# Side-chain substitutions in a minibinder against a DUF3224 protein

The target was a bacterial DUF3224 domain-containing protein.

Target sequence: MTELPKKTTVATFAITQWDETVTHEPKAGEGGAKMARVVVRKTFSGPLEATSVADVLTARGEGGAGYLASELVDGTLDGRRGTFVLQHGGIDDGGTQRAFGCVVAGSGTGQLRGLRGDVVYAHDESGARITLTYSLES

Starting binder: MLNRKVLRSLIRDYGKYFFPELEDKEVITDEEIDEFISKYNEKELERIYRKIGLYGSSGAELR

This is the structural model for those sequences.
Amino acid sequence: MTELPKKTTVATFAITQWDETVTHEPKAGEGGAKMARVVVRKTFSGPLEATSVADVLTARGEGGAGYLASELVDGTLDGRRGTFVLQHGGIDDGGTQRAFGCVVAGSGTGQLRGLRGDVVYAHDESGARITLTYSLES
Amino acid sequence: MLNRKVLRSLIRDYGKYFFPELEDKEVITDEEIDEFISKYNEKELERIYRKIGLYGSSGAELR
């Protein structure tokens, strides 16, 4: 395996659908976490021009929360057309938030076949963005 | 660690998905954000900030 050059690309995104189904509700006074399945749709703009749909699992209790997501992205990344899958999640334990995200290896189609990489999300006063650091294997 | 400018952006972008009083709004104005924020104390705003940041922004670092 030859090390491939990596490219860093930043795009903005917005959520366009949040369809939540509660799957567990703790009984009053028992503590615990409320859990849900959510269908989330996004639109990405910039060097990533795409839409996506994600299946998301959430949990929220007193003092903490978390989510896991599996997200199919369909569009154009830096001029290359195709689809790919992101899997990502985040944990908030009341102190430090921790997150992870990556492209699922082997998930790329079309001109994105061979896509590999990691993703980081950020939100500032002007909005949400995704940073994708990726390579393409031929 | 509450950044009010980021909190306002989160409410503008995602408030309609998390709060019934905002769900029918196509565009959430600055005045509506001010009114929303005025209903909560600092601890409650911190919880809102962390919730919307985690779920709405996919675990985003809030800068």
């Amino acid at each position: 395996m030859t090390e491939l050059p990596k490219k860093t690309t930043v795009a903005t995104f917005a959520i366009t659908q949040w369809d939540e189904t509660v799957t567990h509700e703790p009984k009053a006074g028992e503590g615990g976490a409320k859990m849900a399945r959510v269908v989330v749709r996004k639109t990405f703009s910039g060097p990533l021009e795409a839409t996506s749909v994600a299946d998301v699992l959430t949990a929220r209790g007193e003092g903490g929360a978390g989510y896991l997501a599996s997200e199919l992205v369909d569009g154009t990344l830096d001029g290359r057309r195709g689809t790919f899958v992101l899997q990502h999640g985040g944990i908030d334990d009341g102190g430090t938030q921790r997150a992870f995200g990556c492209v699922v290896a082997g998930s790329g189609t079309g001109q994105l076949r061979g896509l590999r990489g990691d993703v980081v999300y950020a939100h500032d006063e002007s909005g949400a963005r995704i940073t994708l650091t990726y390579s393409l294997e031929s | 660690m509450l950044n009010r400018k980021v909190l306002r952006s989160l409410i503008r972008d995602y408030g309609k998905y998390f709060f019934p009083e905002l769900e029918d709004k196509e565009v959430i104005t600055d005045e509506e954000i001010d009114e929303f924020i005025s209903k909560y104390n600092e601890k409650e705003l911190e919880r809102i900030y962390r919730k919307i940041g985690l779920y709405g922004s996919s675990g985003a670092e809030l800068r």

All structures and binding effects described here came from computational prediction, and none was measured in a laboratory.

## The binder's C-terminal loop and helix 3

The first design carried S58N in the binder's C-terminal loop. The serine hydrogen-bonded to target K42, bonded through its backbone to Y67, and rested against Y121. What S58N did to predicted binding was strengthen it. The asparagine kept those interactions and added packing against target Y67 and H88, probably because its larger amide filled the site while staying polar. This design became the parent.

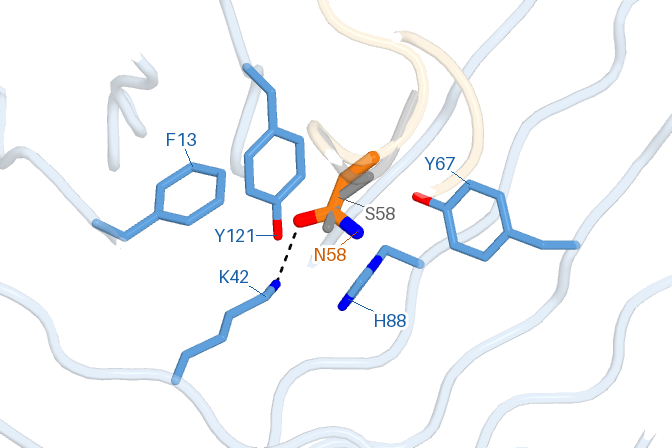
S58N near target K42, Y67, H88 and Y121, with the old side chain gray, the new one orange and target residues blue. The close-ups each come from a single predicted structure, whose polar contacts are dashed; the text goes by what most predictions agree on, which may be fewer bonds.

Further along the loop, E61K replaced a glutamate whose backbone paired with those of target Y121 and H123. The variant was predicted to lose affinity, so the parent stayed. Lysine preserved the pairing, which left the loss unexplained by contacts, although the charge reversal may have mattered.

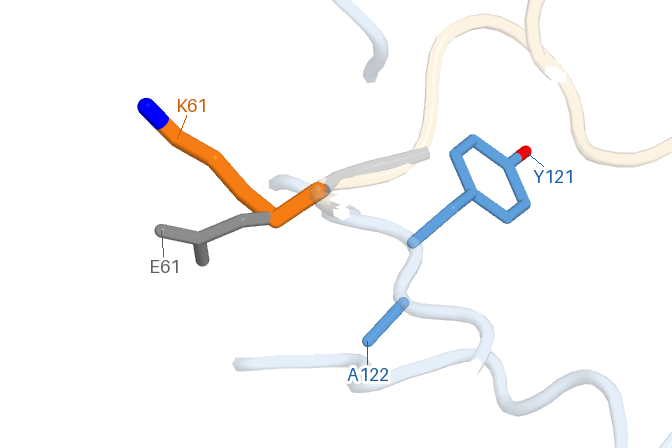
E61K beside target Y121 and A122.

L54V changed a helix 3 leucine that lay across target A65, G66, Y67 and G90. With L54V introduced, modelled binding weakened greatly. Valine reached only target A65 and D92, and the hydrogen bonds from binder S57 to target H123 and binder N58 to target K42 disappeared. It was probably too short to cover this glycine-rich patch.

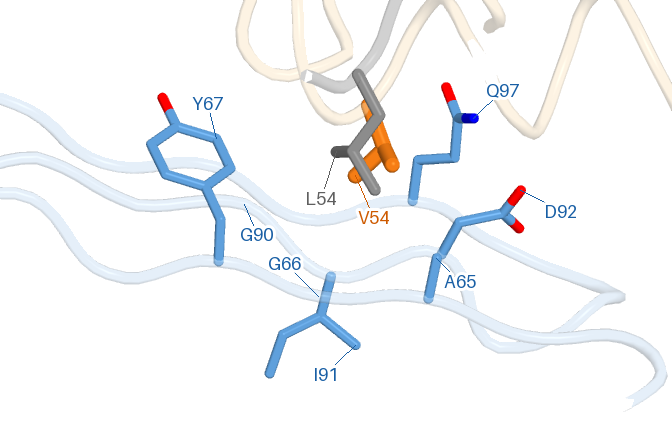
L54V with target A65, G66, Y67, G90 and D92.

## Helix 1 and the surface around target W18

In helix 1, Y17Q replaced a tyrosine that hydrogen-bonded to the backbone of target I15 and leaned on target I15, Q17 and W18. The variant's predicted binding fell far short of the parent's. The new glutamine only grazed I15, suggesting that the ring had supplied important packing.

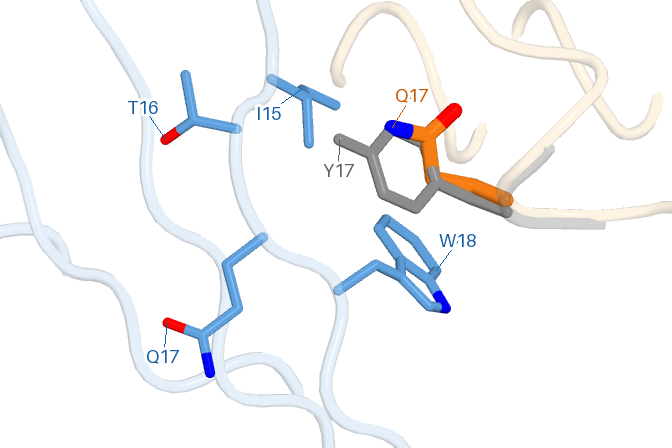
Y17Q near target I15, Q17 and W18.

R12Q altered a helix 1 arginine that made only glancing contact with target E125. What it produced was weaker computed binding. Glutamine found no lasting partner, and removing a positive charge near E125 may have cost some electrostatic attraction, which can act without close packing.

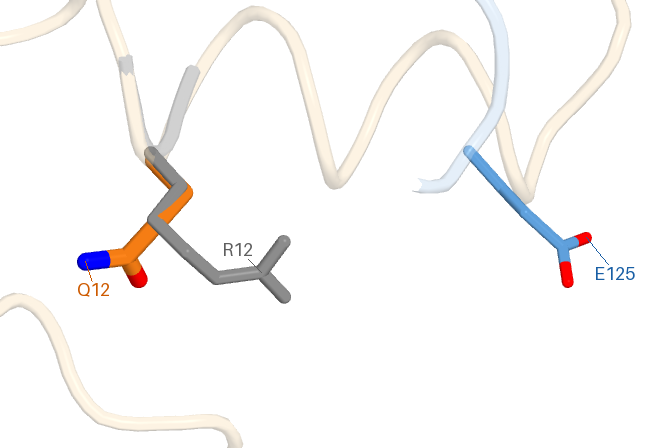
R12Q beside target E125.

Y55W exchanged aromatic residues in helix 3, where the tyrosine contacted target W18, T58 and Y67 and hydrogen-bonded to the A59 backbone. The calculations indicated that Y55W strongly disfavored complex formation. Tryptophan retained only target W18 and T58, while binder S57 and E61 lost hydrogen bonds to target H123. The larger ring system probably fitted poorly and shifted the adjoining loop.

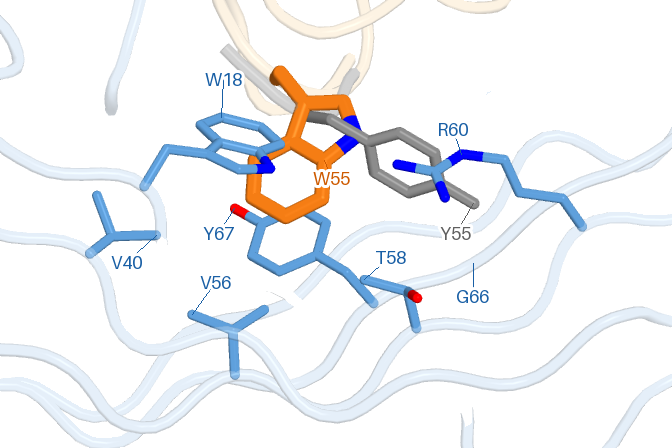
Y55W among target W18, T58, R60 and Y67.

Next door, G56F put a ring where the binder's glycine had lightly brushed target F13 and I15. Its predicted effect was to weaken binding. Phenylalanine did settle against target I15 and W18, but binder Y17 and Y55 lost their hydrogen bonds to the target backbone. The added bulk seems to have displaced its neighbors.

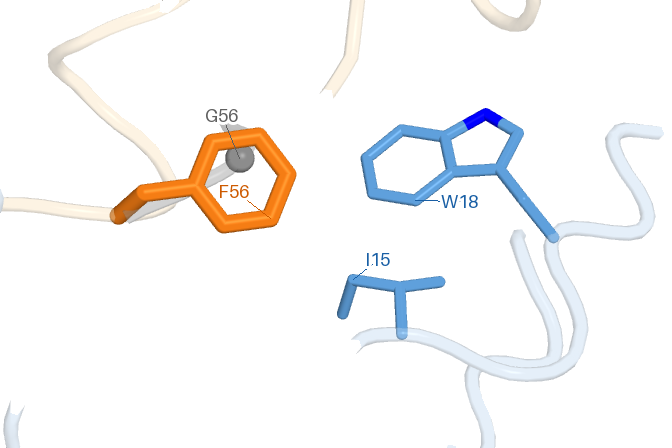
G56F with target I15 and W18.

F18Y added a hydroxyl to a helix 1 ring that rested on target W18. This variant was predicted to lose a great deal of affinity. The W18 contact survived, but despite some gains elsewhere, binder N58 lost its hydrogen bond to target K42 and binder E61 its pairing with target H123. Accommodating the hydroxyl may have changed how the binder sat.

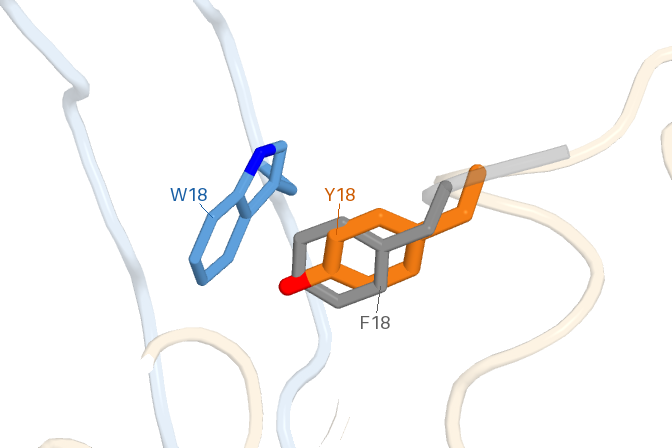
F18Y beside target W18.

Y17N returned to the binder tyrosine that lay against target I15, Q17 and W18 and bonded to the I15 backbone. When it was introduced, predicted binding weakened relative to the parent. Asparagine held no persistent contact with the target. As with glutamine, a small amide apparently could not replace a broad aromatic face.

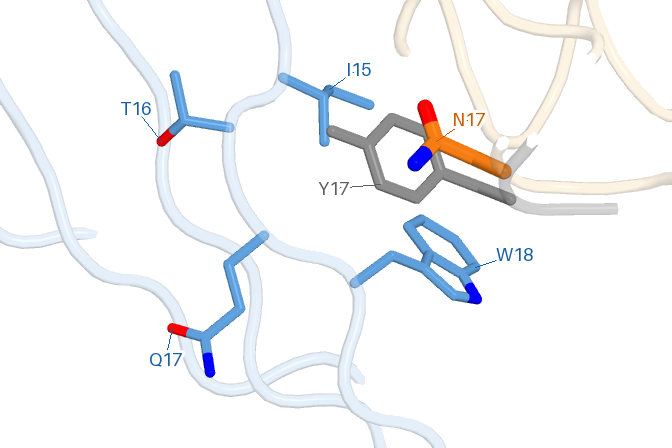
Y17N near target I15, Q17 and W18.

Near the start of helix 1, K5M replaced a lysine that lay against target E125. The variant underperformed the parent in modelled binding. Methionine scarcely reached E125, which suggested, as R12Q had, that positive charge suited this acidic spot. The parent still carried S58N alone.

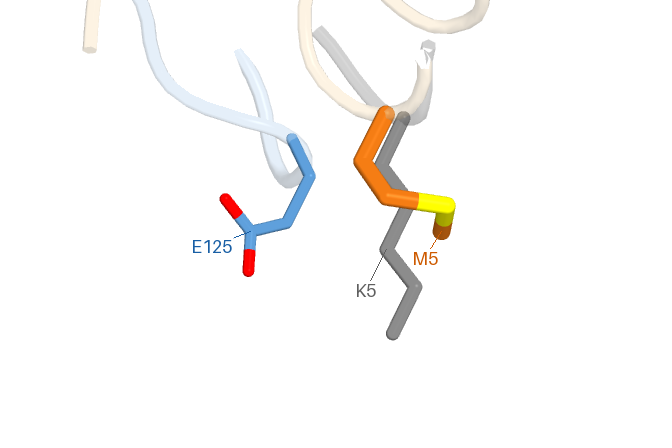
K5M beside target E125.

## Helix 3 and the loop against the target's strands

L54Y placed an aromatic residue where the binder's leucine covered target A65, G66, Y67 and G90. The result was much weaker predicted binding. Tyrosine made new hydrogen bonds to the backbone of target G90 and I91 but left G66, while binder Y55 lost target Y67 and binder S57 its bond to target H123. Together with L54V, this pointed to a site that matched leucine's shape closely.

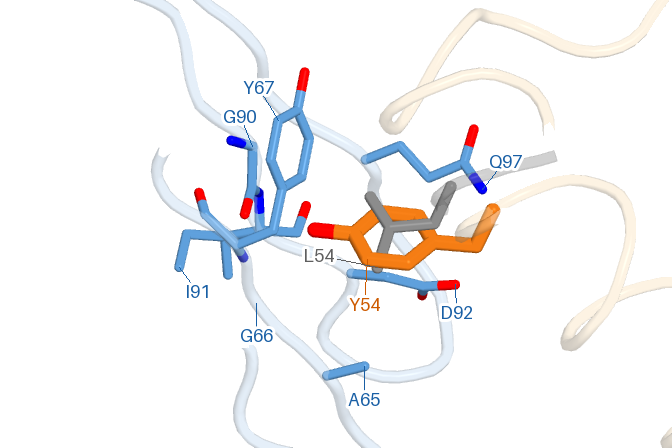
L54Y with target A65, Y67, G90, I91 and D92.

A60L enlarged a loop alanine that sat against target Y121 and A122. According to the calculations, it strongly disfavored complex formation. Leucine contacted target A99 instead, and binder S9 and D13 each lost an interaction with target H123. There was probably too little room for it in the alanine's place.

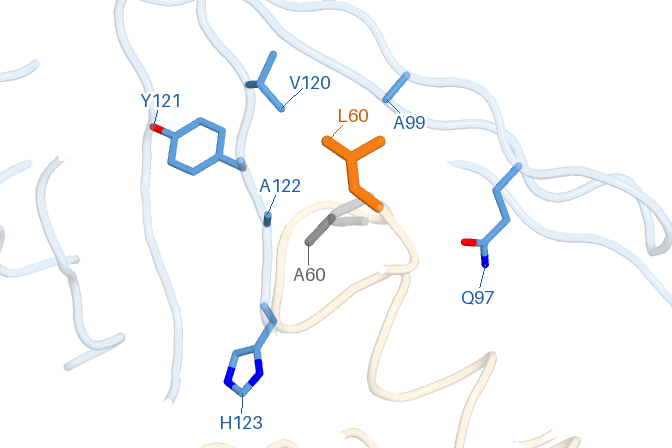
A60L near target A99, Y121, A122 and H123.

Y55I put a branched aliphatic residue in place of the binder tyrosine that touched target W18, T58 and Y67 and bonded to the A59 backbone. What it did to modelled binding was strengthen it. Isoleucine nestled against target W18 and R60, binder F18 reached R60, and binder K51 engaged target G61 and A65. A compact hydrophobic residue may have let the helix seat better, outweighing the hydrogen bonds lost here and at binder Y17. The parent now carried S58N and Y55I.

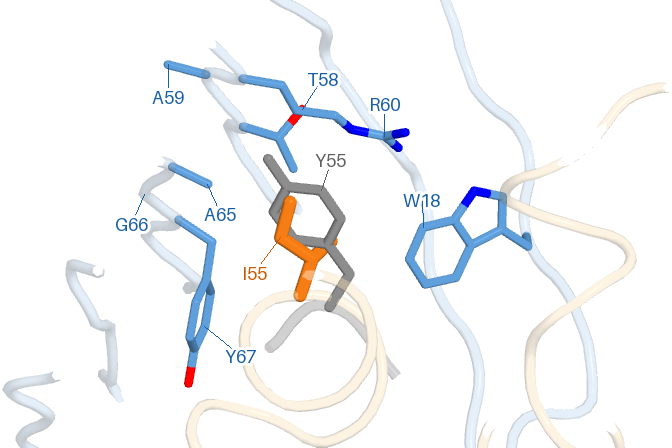
Y55I among target W18, T58, A59, R60 and Y67.

A60I was made in this new parent, whose alanine touched target Y121, A122 and H123. The variant was predicted to lose affinity. Isoleucine met only target Q97, and binder R50, L54 and S57 each gave up a contact. As with leucine, a larger side chain probably could not fit against the target strand.

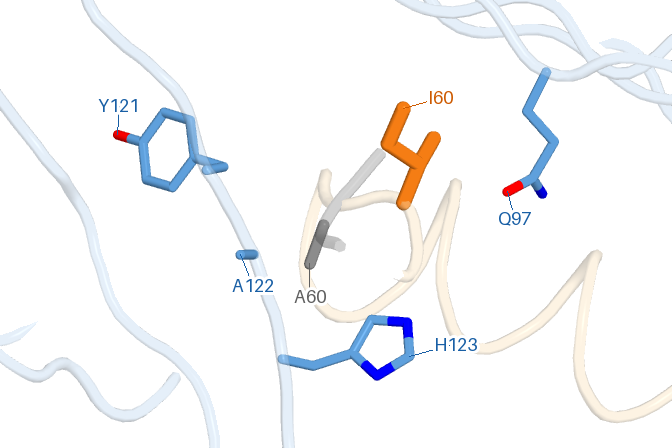
A60I near target Q97, Y121, A122 and H123.

N58T changed the loop asparagine that hydrogen-bonded to target K42 and Y67 and fitted against Y67, H88 and Y121. With threonine introduced, computed binding weakened sharply. The hydrogen bonds remained, but the Y121 contact vanished, along with some packing by binder R50, K51 and L54. Both serine and asparagine had reached Y121, so branching next to the backbone may have been the problem.

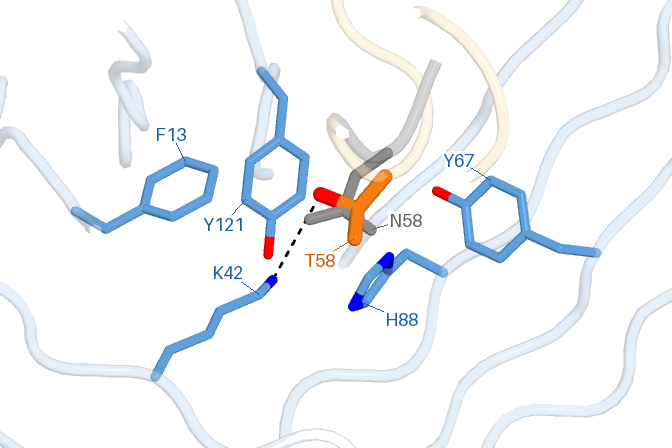
N58T with target K42, Y67, H88 and Y121.

I55M replaced the binder isoleucine lying against target W18 and R60. Its predicted binding fell below the parent's, and isoleucine was kept. Methionine touched target T58 and R60 but lost W18. Its flexible chain probably defined this packing less well than the stiffer isoleucine.

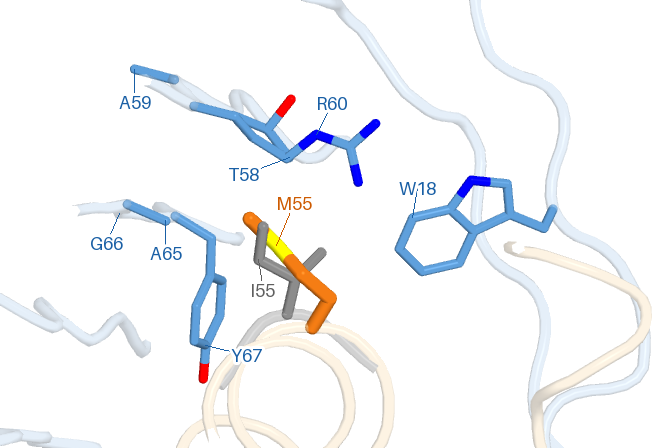
I55M among target W18, T58 and R60.

## The strands near target H123 and R60

V6H changed a helix 1 valine that rested on target D124. What it produced was far weaker predicted binding. Histidine kept that contact and hydrogen-bonded to target H123, but binder S9 lost its own bond to H123 and binder D13 its packing there. The new ring appears to have competed with an arrangement that already suited H123.

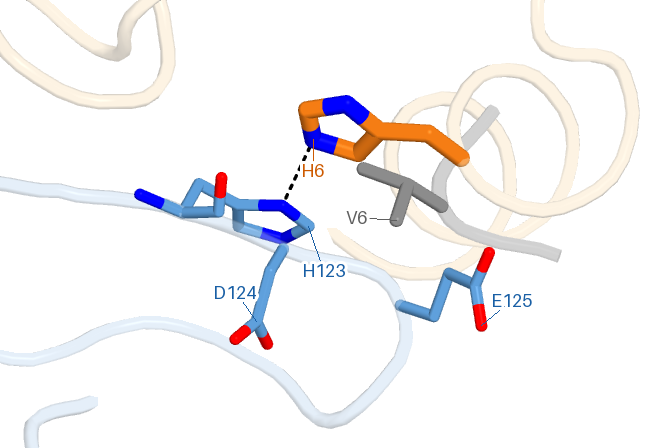
V6H beside target H123, D124 and E125.

E61H revisited the loop glutamate, which paired with the backbone of target Y121 and H123 and, in this parent, touched A122. The calculations indicated that it disfavored complex formation. Histidine kept the pairing and contacted target V120 in place of A122. Since lysine had also fared worse, the negative charge may have been useful, though no contact showed why.

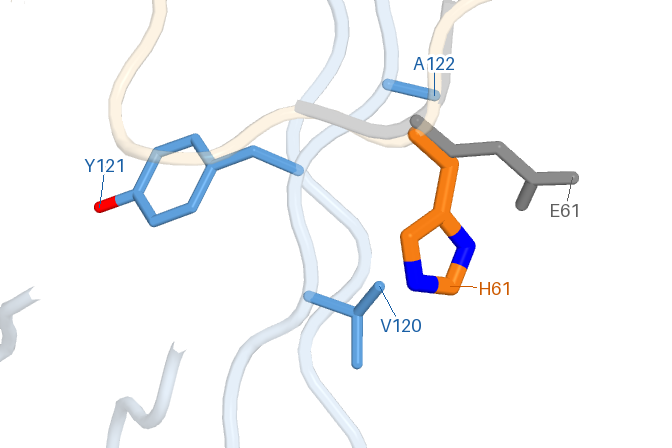
E61H near target V120, Y121 and A122.

In helix 3, K51I replaced a lysine that hydrogen-bonded to the backbone of target G61 and lay against A65. The variant outperformed the parent in predicted binding and was kept. Isoleucine only skimmed target R60 and A65, but binder R47 took over the G61 bond and binder I55 gained target T58. The lysine had sat close to target R60 in the starting design, so relief of charge repulsion was a plausible contributor.

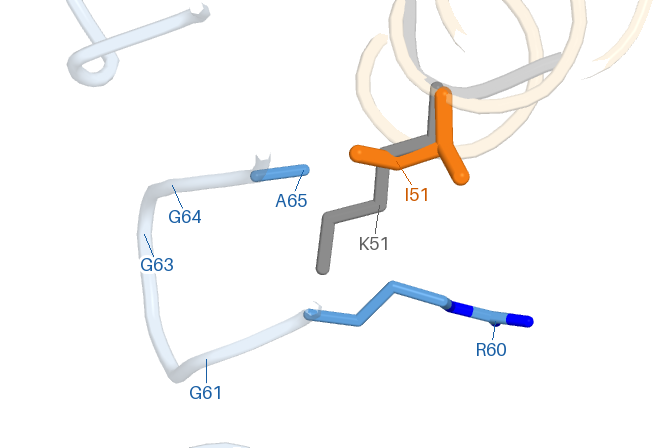
K51I with target R60, G61 and A65.

## The interface as a whole

The best design combined S58N, Y55I and K51I, and was predicted to bind far better than the starting binder, with a confidently modelled interface.

Final sequence: MLNRKVLRSLIRDYGKYFFPELEDKEVITDEEIDEFISKYNEKELERIYRIIGLIGSNGAELR

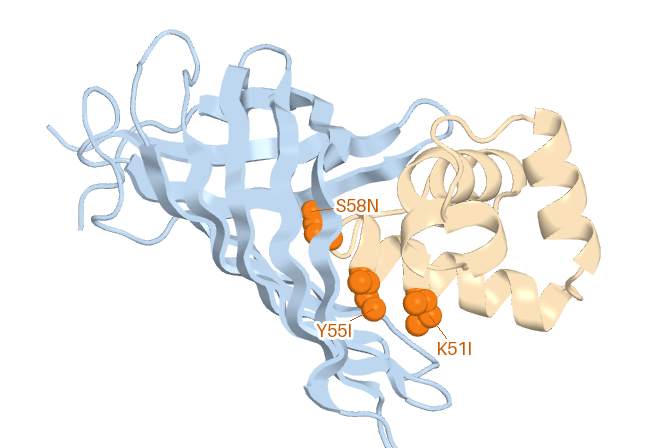
The whole final complex, with the target pale blue, the binder pale orange and side chains that differ from the start as orange spheres.

The predictions favored a binder whose helix 3 laid aliphatic side chains against the target's strands. That meant leucine at 54 over target G66 and G90, isoleucine at 55 against target W18, T58 and R60, and isoleucine over lysine at 51, near R60. In the loop they favored asparagine at 58 for target K42, Y67, H88 and Y121, a small alanine at 60, and glutamate at 61, where the backbones paired.

On helix 1, the preferred residues were tyrosine at 17 and phenylalanine at 18 against target W18, and positive charges at 5 and 12 near target E125. Valine at 6 left binder S9 and D13 free to engage target H123.

The predictions argued against extra bulk at binder positions 6, 18, 56 and 60, small amides at 17, valine or tyrosine at 54, tryptophan or methionine at 55, and threonine at 58. New hydrogen bonds alone were a poor guide: L54Y and V6H both made them, yet disturbed neighboring contacts and were predicted to bind much more weakly.